# Recognition of a NADAR domain-containing protein by an antibody Fv

The target is a NADAR domain-containing protein, possibly represented by a single domain, with this sequence: MQFRQQYAFLSNFYTCRIKIGALVFTNAEAAFQAQKNPDYAHHFVNLTGSQAKKLGRKIPIDPHEWNQRRNQVMLNVIRAKFSQNPNLAKRLSQVDAPIAEENTWGDTYWGKCRGKGYNHLGKILEQVKAELAN

Its site spans helices and loops. The basic residues K54, R57 and K58 lead into a largely nonpolar stretch that includes I59, P60, I61, P63 and W66, while the rings of Y40, H42 and H43 lie alongside.

The binder is an antibody Fv that starts as: VH: EVQLQESGTELVKPGASVKISCKASGYNFTDLDMHWVKQRPEQGLEWIGYIDPEDGDAKYNEKFKVKATLTADQSSSTAYMQLNSLTSEDSAVYFCKRDFDRYVDAEYWGQGTTLTVSS VL: DIELTQSPSSLSASLGGKVTITCKASQDVDGVLGWYQHKPGKGPRLLIHYTKNLLPGIPSRFRGSGSGRDYSFSISNLEGGDIATYYCLQEYTLGTFGGGTKLEIK

Predicted complex (target, then binder):
Amino acid sequence: MQFRQQYAFLSNFYTCRIKIGALVFTNAEAAFQAQKNPDYAHHFVNLTGSQAKKLGRKIPIDPHEWNQRRNQVMLNVIRAKFSQNPNLAKRLSQVDAPIAEENTWGDTYWGKCRGKGYNHLGKILEQVKAELAN
Amino acid sequence: EVQLQESGTELVKPGASVKISCKASGYNFTDLDMHWVKQRPEQGLEWIGYIDPEDGDAKYNEKFKVKATLTADQSSSTAYMQLNSLTSEDSAVYFCKRDFDRYVDAEYWGQGTTLTVSS
Amino acid sequence: DIELTQSPSSLSASLGGKVTITCKASQDVDGVLGWYQHKPGKGPRLLIHYTKNLLPGIPSRFRGSGSGRDYSFSISNLEGGDIATYYCLQEYTLGTFGGGTKLEIK
């Protein structure tokens, strides 16, 4: 599915309040990118998803260390998004179709492009959806 | 391979305008901001501004807010800088620069556009 | 705009020696400061990003440090290839270059 219209709330770019530690972000992308390096996390609090993605490409990281933890970080951010926004949690529980982020920008790690990709974000959303049902 | 190809040397008269181009290839043009830098031998490097090619949002150093206008065309993967009301102080080399990307640990510079303002 | 005061404006040093260049910002730039090398006839080359992070291929004899408004850049074991002009750049806000430091080696 594409994360637009009735599914737009599944996008990391969707505007919603997400608190991680002492910082409050305006979308999941900013919350996620901020975790790359705690010394610069406060730079993400007023950013849109697009701005956060671009800043996240510039800040200092150890790429190997980040690659090892990025899935767990995304899971934690998505848990926070839906646990802190009950209206979004209800909408997630009502999704009847398998969750996959179909995209045109070539992200095959978090989503799918032209039917190909690991779809790790979709899998994390399914996991959080299942957690909410219990 | 990432490349930034700027327009060639420009000779213009005082009071005129010029539009310098920077054609990007080898990456997704909208992924990273495009910066512009002025170089004069005795004044060193001056940062002019940047543009986000995704939405066209541009930011300028105060000195250049009136002098320069930055635009981007996604369909041609080309950034532009227009310089207005040219004077001899505008004679310089102008670089476009793609923003730093941690995942390749690099930024990329155009070859420079030499602008000469002379009567 | 944030102003960067770079000192000294010129340096002369011996092969194998060490030099230090400072950059003082008019405001706190929170570590978002880089260092460039610029040689005649070539475009600028980024050496250090975010205060202290060396780019690939830059030897560890180049070092950056600092915080807040006060930043330093040093080159140890100077080589002839280090003859250049060096600039600091802050990008915490809209970008600003320092005035530059010309390095000569005797």

Binder residues are marked VH or VL, and target residues have no prefix. Numbering is sequential along each chain. All structures and outcomes described here are computed, with each effect judged at the predicted interface rather than measured. Each candidate is made from, and compared with, the baseline, meaning the best design so far.

## 1. VH L32->F/VL G31->D

VH L32, in CDR-H1, rests against R57, while VL G31, in CDR-L1, only grazes Y40. The pair of changes is predicted to stabilize the complex and becomes the baseline.

VH F32 still meets R57, and VL D31 now lies against Y40. R57 also gains a backbone hydrogen bond with VH D31 and loses its salt bridge to VH D101. An aromatic face may suit arginine, and aspartate may fill space that glycine leaves empty, but their contributions cannot be separated.

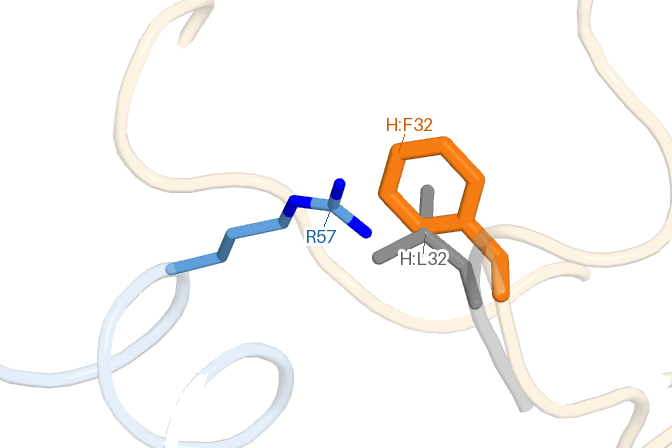
VH L32->F beside R57, with the old side chain in gray, the new one in orange and the target in blue. Throughout, dashed lines are the polar contacts of just the one model drawn; some don't hold up in repeat predictions, and the text doesn't count them.

## 2. VH D99->S

VH D99, in CDR-H3, lies against K58 and forms a salt bridge with it. The calculation strongly disfavors the change, and the baseline stands.

Serine scarcely reaches K58, which also loses its contact with the framework residue VL H49. A short, neutral hydroxyl probably cannot replace a carboxylate as the partner of this lysine.

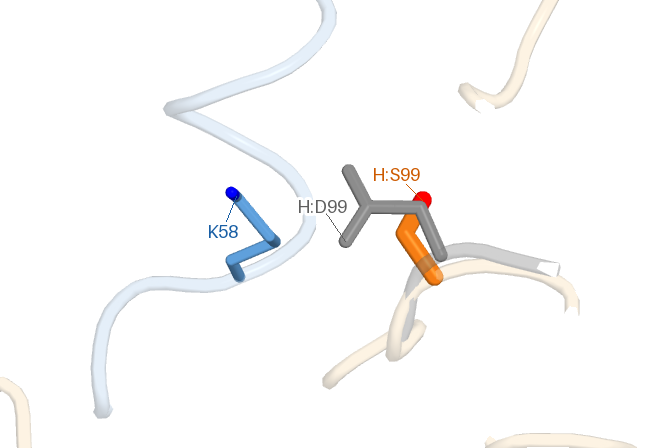
VH D99->S beside target K58.

## 3. VH D31->E

VH D31, in CDR-H1, shares a backbone hydrogen bond with R57. Predicted binding is essentially unchanged with glutamate, so aspartate stays.

The hydrogen bond survives, although VL D31 loses its packing against Y40. With the charge preserved, the position appears to tolerate an extra methylene without profiting from it.

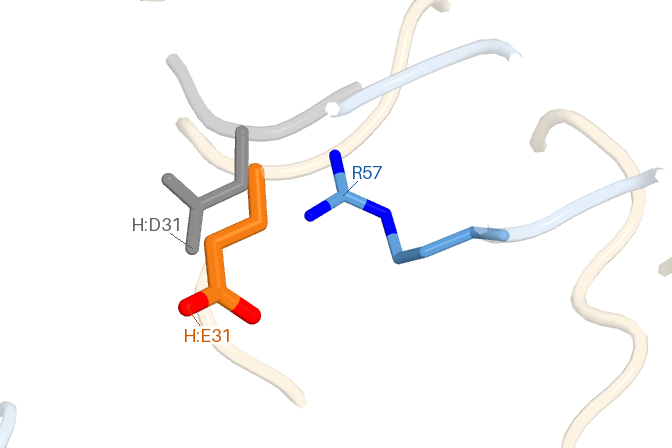
VH D31->E beside target R57.

## 4. VH D101->T/VL D30->L

VH D101, in CDR-H3, makes only glancing contact with R57. VL D30, in CDR-L1, hydrogen-bonds to H42 and H43 and sits against the latter. The candidate is predicted to destabilize the complex greatly and is set aside.

No reliable binding pose emerges, so new contacts cannot be read. Leucine's side chain cannot hydrogen-bond to the histidines, which is a plausible cause, but removing an acid near R57 may also matter.

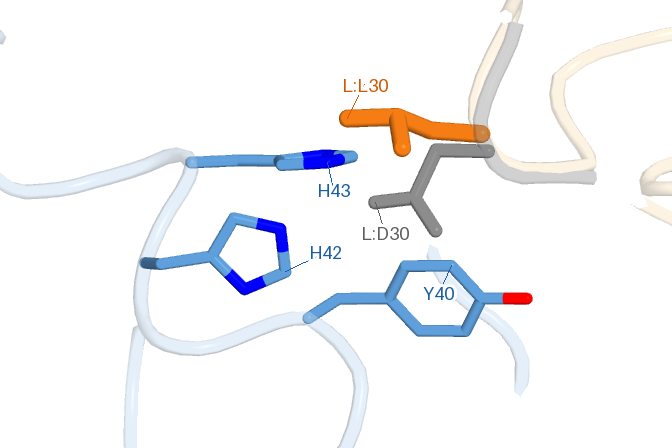
VL D30->L laid onto the baseline's pose, with target Y40, H42 and H43.

## 5. VL Y50->K

VL Y50, in CDR-L2, nestles against Y40, I59 and P60. Lysine is predicted to diminish binding sharply, and tyrosine is retained.

The Fv can no longer be placed with confidence. A flexible cation is probably a poor substitute for a broad ring on this nonpolar patch, especially with the positive K58 nearby.

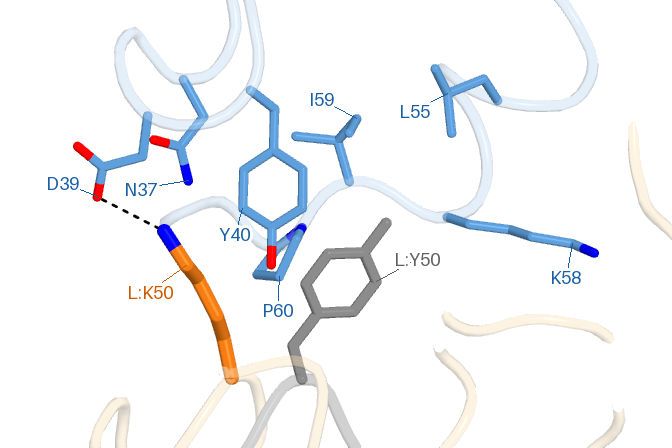
VL Y50->K among target residues including Y40, K58, I59 and P60.

## 6. VL Y50->W

The same tyrosine, lying against Y40, I59 and P60, now becomes tryptophan. The calculation is about indifferent to the change, and the baseline is kept.

VL W50 preserves those contacts, reaches H43 and L55, and makes backbone-mediated hydrogen bonds with Y40 and K58. VL N53 gains a hydrogen bond to Y40, and the bond between VL D30 and H43 shifts to the backbone. However, VH E54 loses its hydrogen bond to S50, and VL D31 its packing against Y40. The gains and losses may cancel.

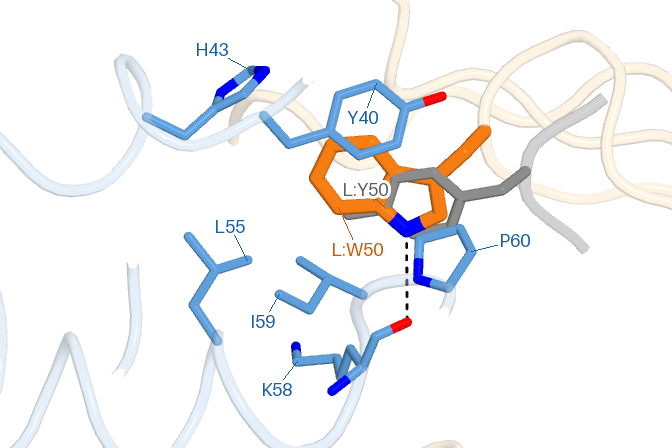
VL Y50->W with target Y40, H43, L55, K58, I59 and P60.

## 7. VH D99->S/VL D30->A

VH D99 pairs with K58, and VL D30 hydrogen-bonds to H42 and H43. Replacing both is heavily disfavored by the calculation, and neither change is kept.

The pose is too uncertain to interpret. VH D99->S is already very costly alone, so the penalty cannot be assigned to alanine, though losing the bonds to the histidines may further unsettle the pose.

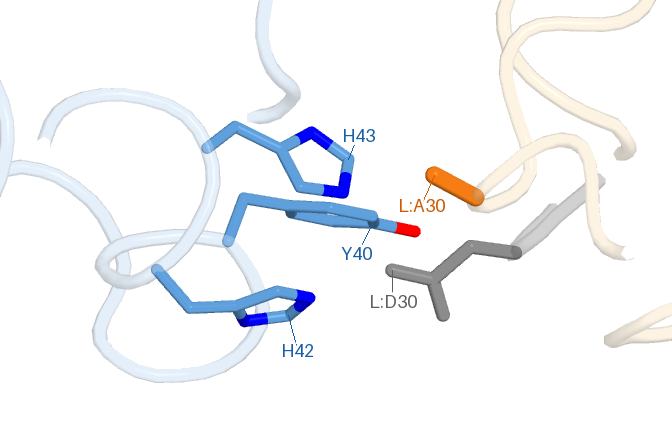
VL D30->A laid onto the baseline's pose, with target Y40, H42 and H43.

## 8. VL N53->Y

VL N53, in CDR-L2, leans on P60. Tyrosine is predicted to boost binding and enters the baseline.

The new ring also rests on P60. Elsewhere, VL D31 gains a hydrogen bond to Y40, while VH E54 loses its bond to S50. Aromatic faces associate well with proline rings, which may explain the gain together with the new bond to Y40.

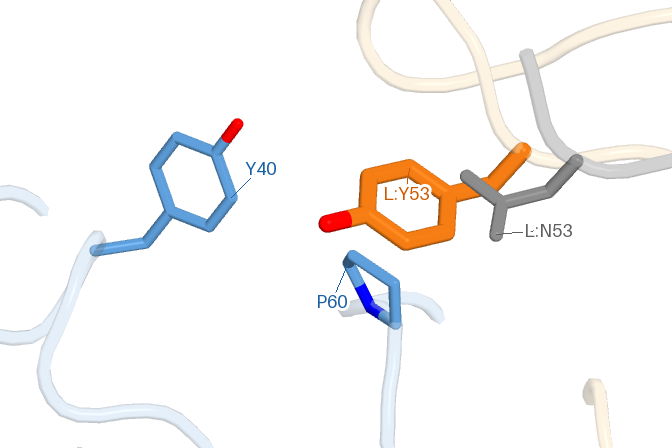
VL N53->Y beside target Y40 and P60.

## 9. VL D30->G/VL E91->L

VL D30 engages H42 and H43, whereas VL E91, in CDR-L3, just brushes K58. Together the changes are predicted to destabilize the complex severely, and both are dropped.

No dependable pose is found. Glycine removes the carboxylate facing the histidines and may loosen the loop, while leucine removes a negative charge near K58. Either could be responsible.

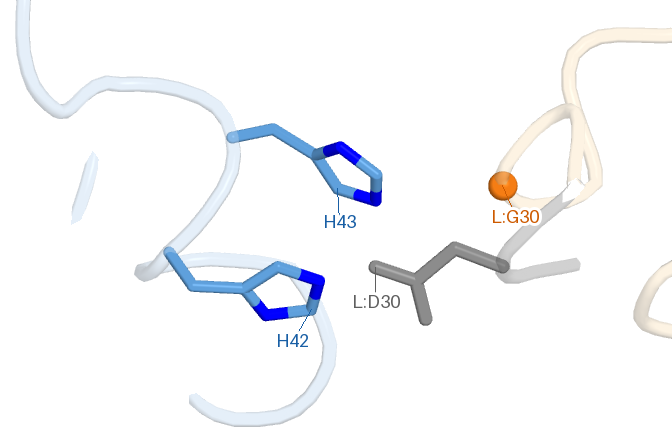
VL D30->G beside target H42 and H43.

## 10. VH Y103->H/VL Y53->R

VH Y103, in CDR-H3, covers I61 and P63, and VL Y53 covers P60. This candidate is predicted to diminish binding greatly, so both tyrosines remain.

The binding geometry is left unresolved. Both changes put more polar groups against nonpolar residues, and arginine brings positive charge to an already basic site. These are plausible liabilities, but neither is tested alone.

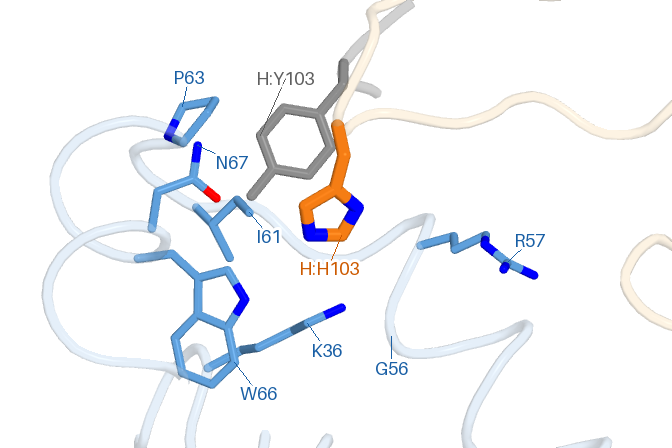
VH Y103->H among target residues including I61, P63 and W66.

## 11. VH R102->Y

VH R102, in CDR-H3, forms a main-chain hydrogen bond with the backbone of R57 and contacts I59 and I61. Tyrosine is strongly disfavored by the calculation and is not adopted.

Without a trustworthy pose, the cause is uncertain. The two backbones approach closely here, and a rigid ring may not fit where a flexible arginine can bend away.

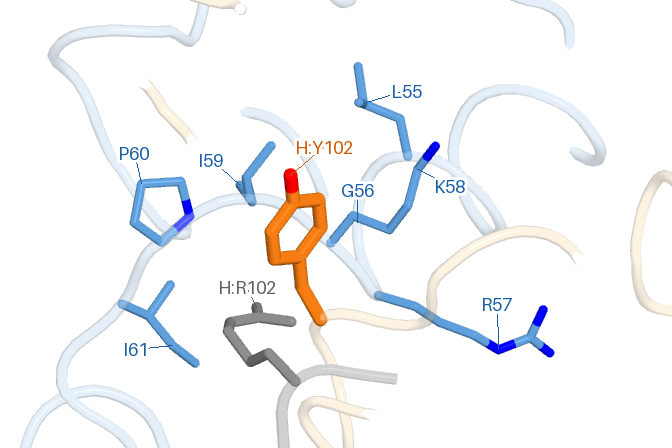
VH R102->Y laid onto the baseline's pose, with target residues L55 through I61.

## 12. VL Y53->W

VL Y53 sits against P60. Tryptophan is predicted to destabilize the complex, and the baseline holds.

The indole still contacts P60, but VL D31 loses its hydrogen bond to Y40. The larger ring finds no new partner and may disturb the fit of its neighbors.

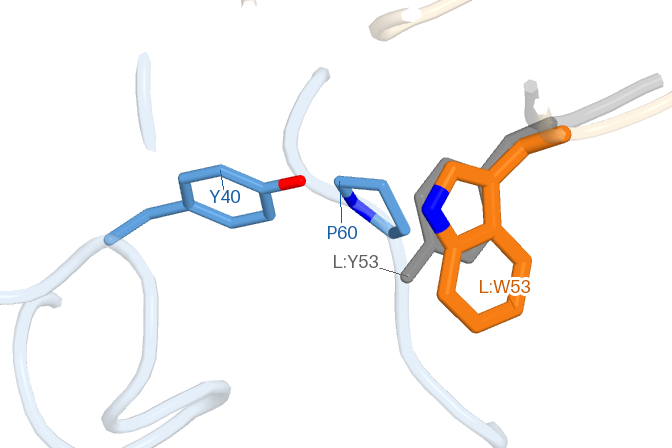
VL Y53->W beside target Y40 and P60.

## 13. VH R102->S/VL Y50->W

VH R102 pairs with the R57 backbone and touches I59 and I61. In this baseline, VL Y50 contacts Y40, H43, I59 and P60 and hydrogen-bonds to H43. The calculation favors the combination, which becomes the baseline.

VH S102 keeps the main-chain pairing, adds hydrogen bonds to the backbones of R57 and I59, and lies against K58. VL W50 retains the ring contacts, adds L55, and trades the H43 hydrogen bond for one to the K58 backbone. VL Y53 now also meets Y40.

A small hydroxyl side chain seems well suited to the close approach of the backbones. Tryptophan alone is neutral in candidate 6, which suggests a role for serine, but the baseline has since changed and serine is never tested alone.

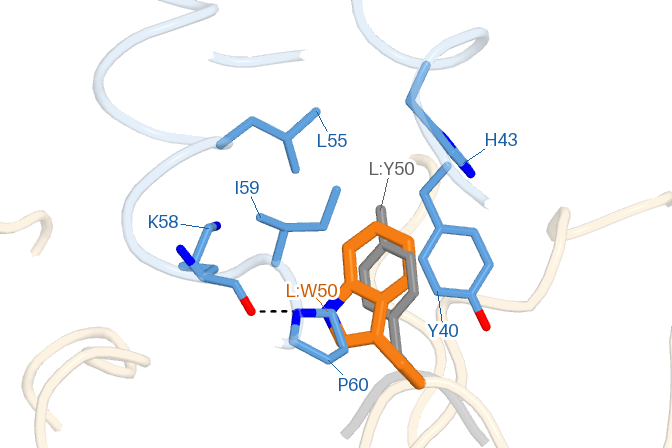
VL Y50->W surrounded by target Y40, H43, L55, K58, I59 and P60.

## 14. VH Y103->M

VH Y103 contacts I61 and P63 and, in this baseline, hydrogen-bonds to W66. Methionine leaves the predicted stability about the same, and tyrosine stays.

Only the P63 contact persists. The contacts do not explain why the losses cost so little, although nonpolar cover of P63 may suffice.

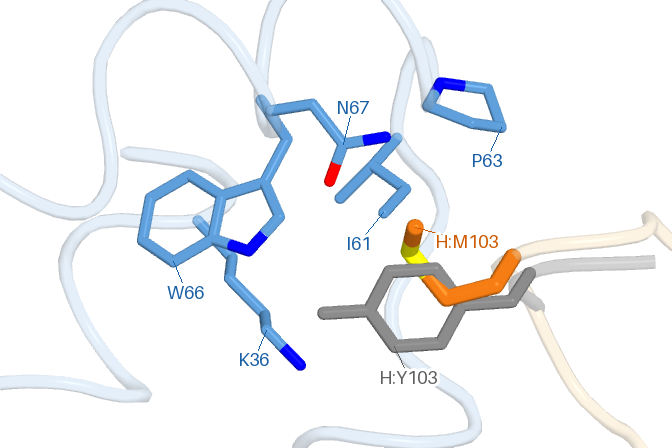
VH Y103->M among target residues including I61, P63 and W66.

## The resulting design

Candidate 13 is the best overall, carrying VH L32->F/VH R102->S/VL G31->D/VL Y50->W/VL N53->Y. The calculation favors it over the start by a large margin, and its interface is predicted with confidence.

Its sequence is: VH: EVQLQESGTELVKPGASVKISCKASGYNFTDFDMHWVKQRPEQGLEWIGYIDPEDGDAKYNEKFKVKATLTADQSSSTAYMQLNSLTSEDSAVYFCKRDFDSYVDAEYWGQGTTLTVSS VL: DIELTQSPSSLSASLGGKVTITCKASQDVDDVLGWYQHKPGKGPRLLIHWTKYLLPGIPSRFRGSGSGRDYSFSISNLEGGDIATYYCLQEYTLGTFGGGTKLEIK

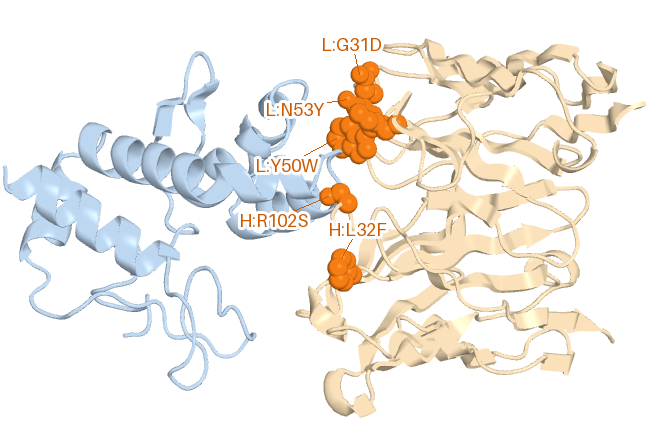
The whole final complex, with the target in pale blue, the binder in pale orange and side chains that differ from the start as orange spheres.

## What this target wants from a binder

The predictions favor acids facing the basic residues: VH D33 and VH D52 at K54, VH D31 at R57, and VH D99 at K58. The evidence is most direct for VH D99, while the K54 pair is untested. VH F32 and VH F100 add aromatic packing against R57 and K58, respectively. VL D31 engages Y40, and VL D30 the histidines. Every candidate lacking VL D30 fares far worse, though each carries a second change.

Around Y40, I59 and P60, the predictions favor fitted aromatic rings: tyrosine or tryptophan at VL 50, and tyrosine at VL 53. Serine at VH 102, in company with VL W50, suits the target's backbone, and VH 103 accepts tyrosine or methionine against P63.

The changes to avoid, by these calculations, are removing the acids that face K58 and the histidines, placing cations on the nonpolar patch, and introducing tyrosine at VH 102 or tryptophan at VL 53.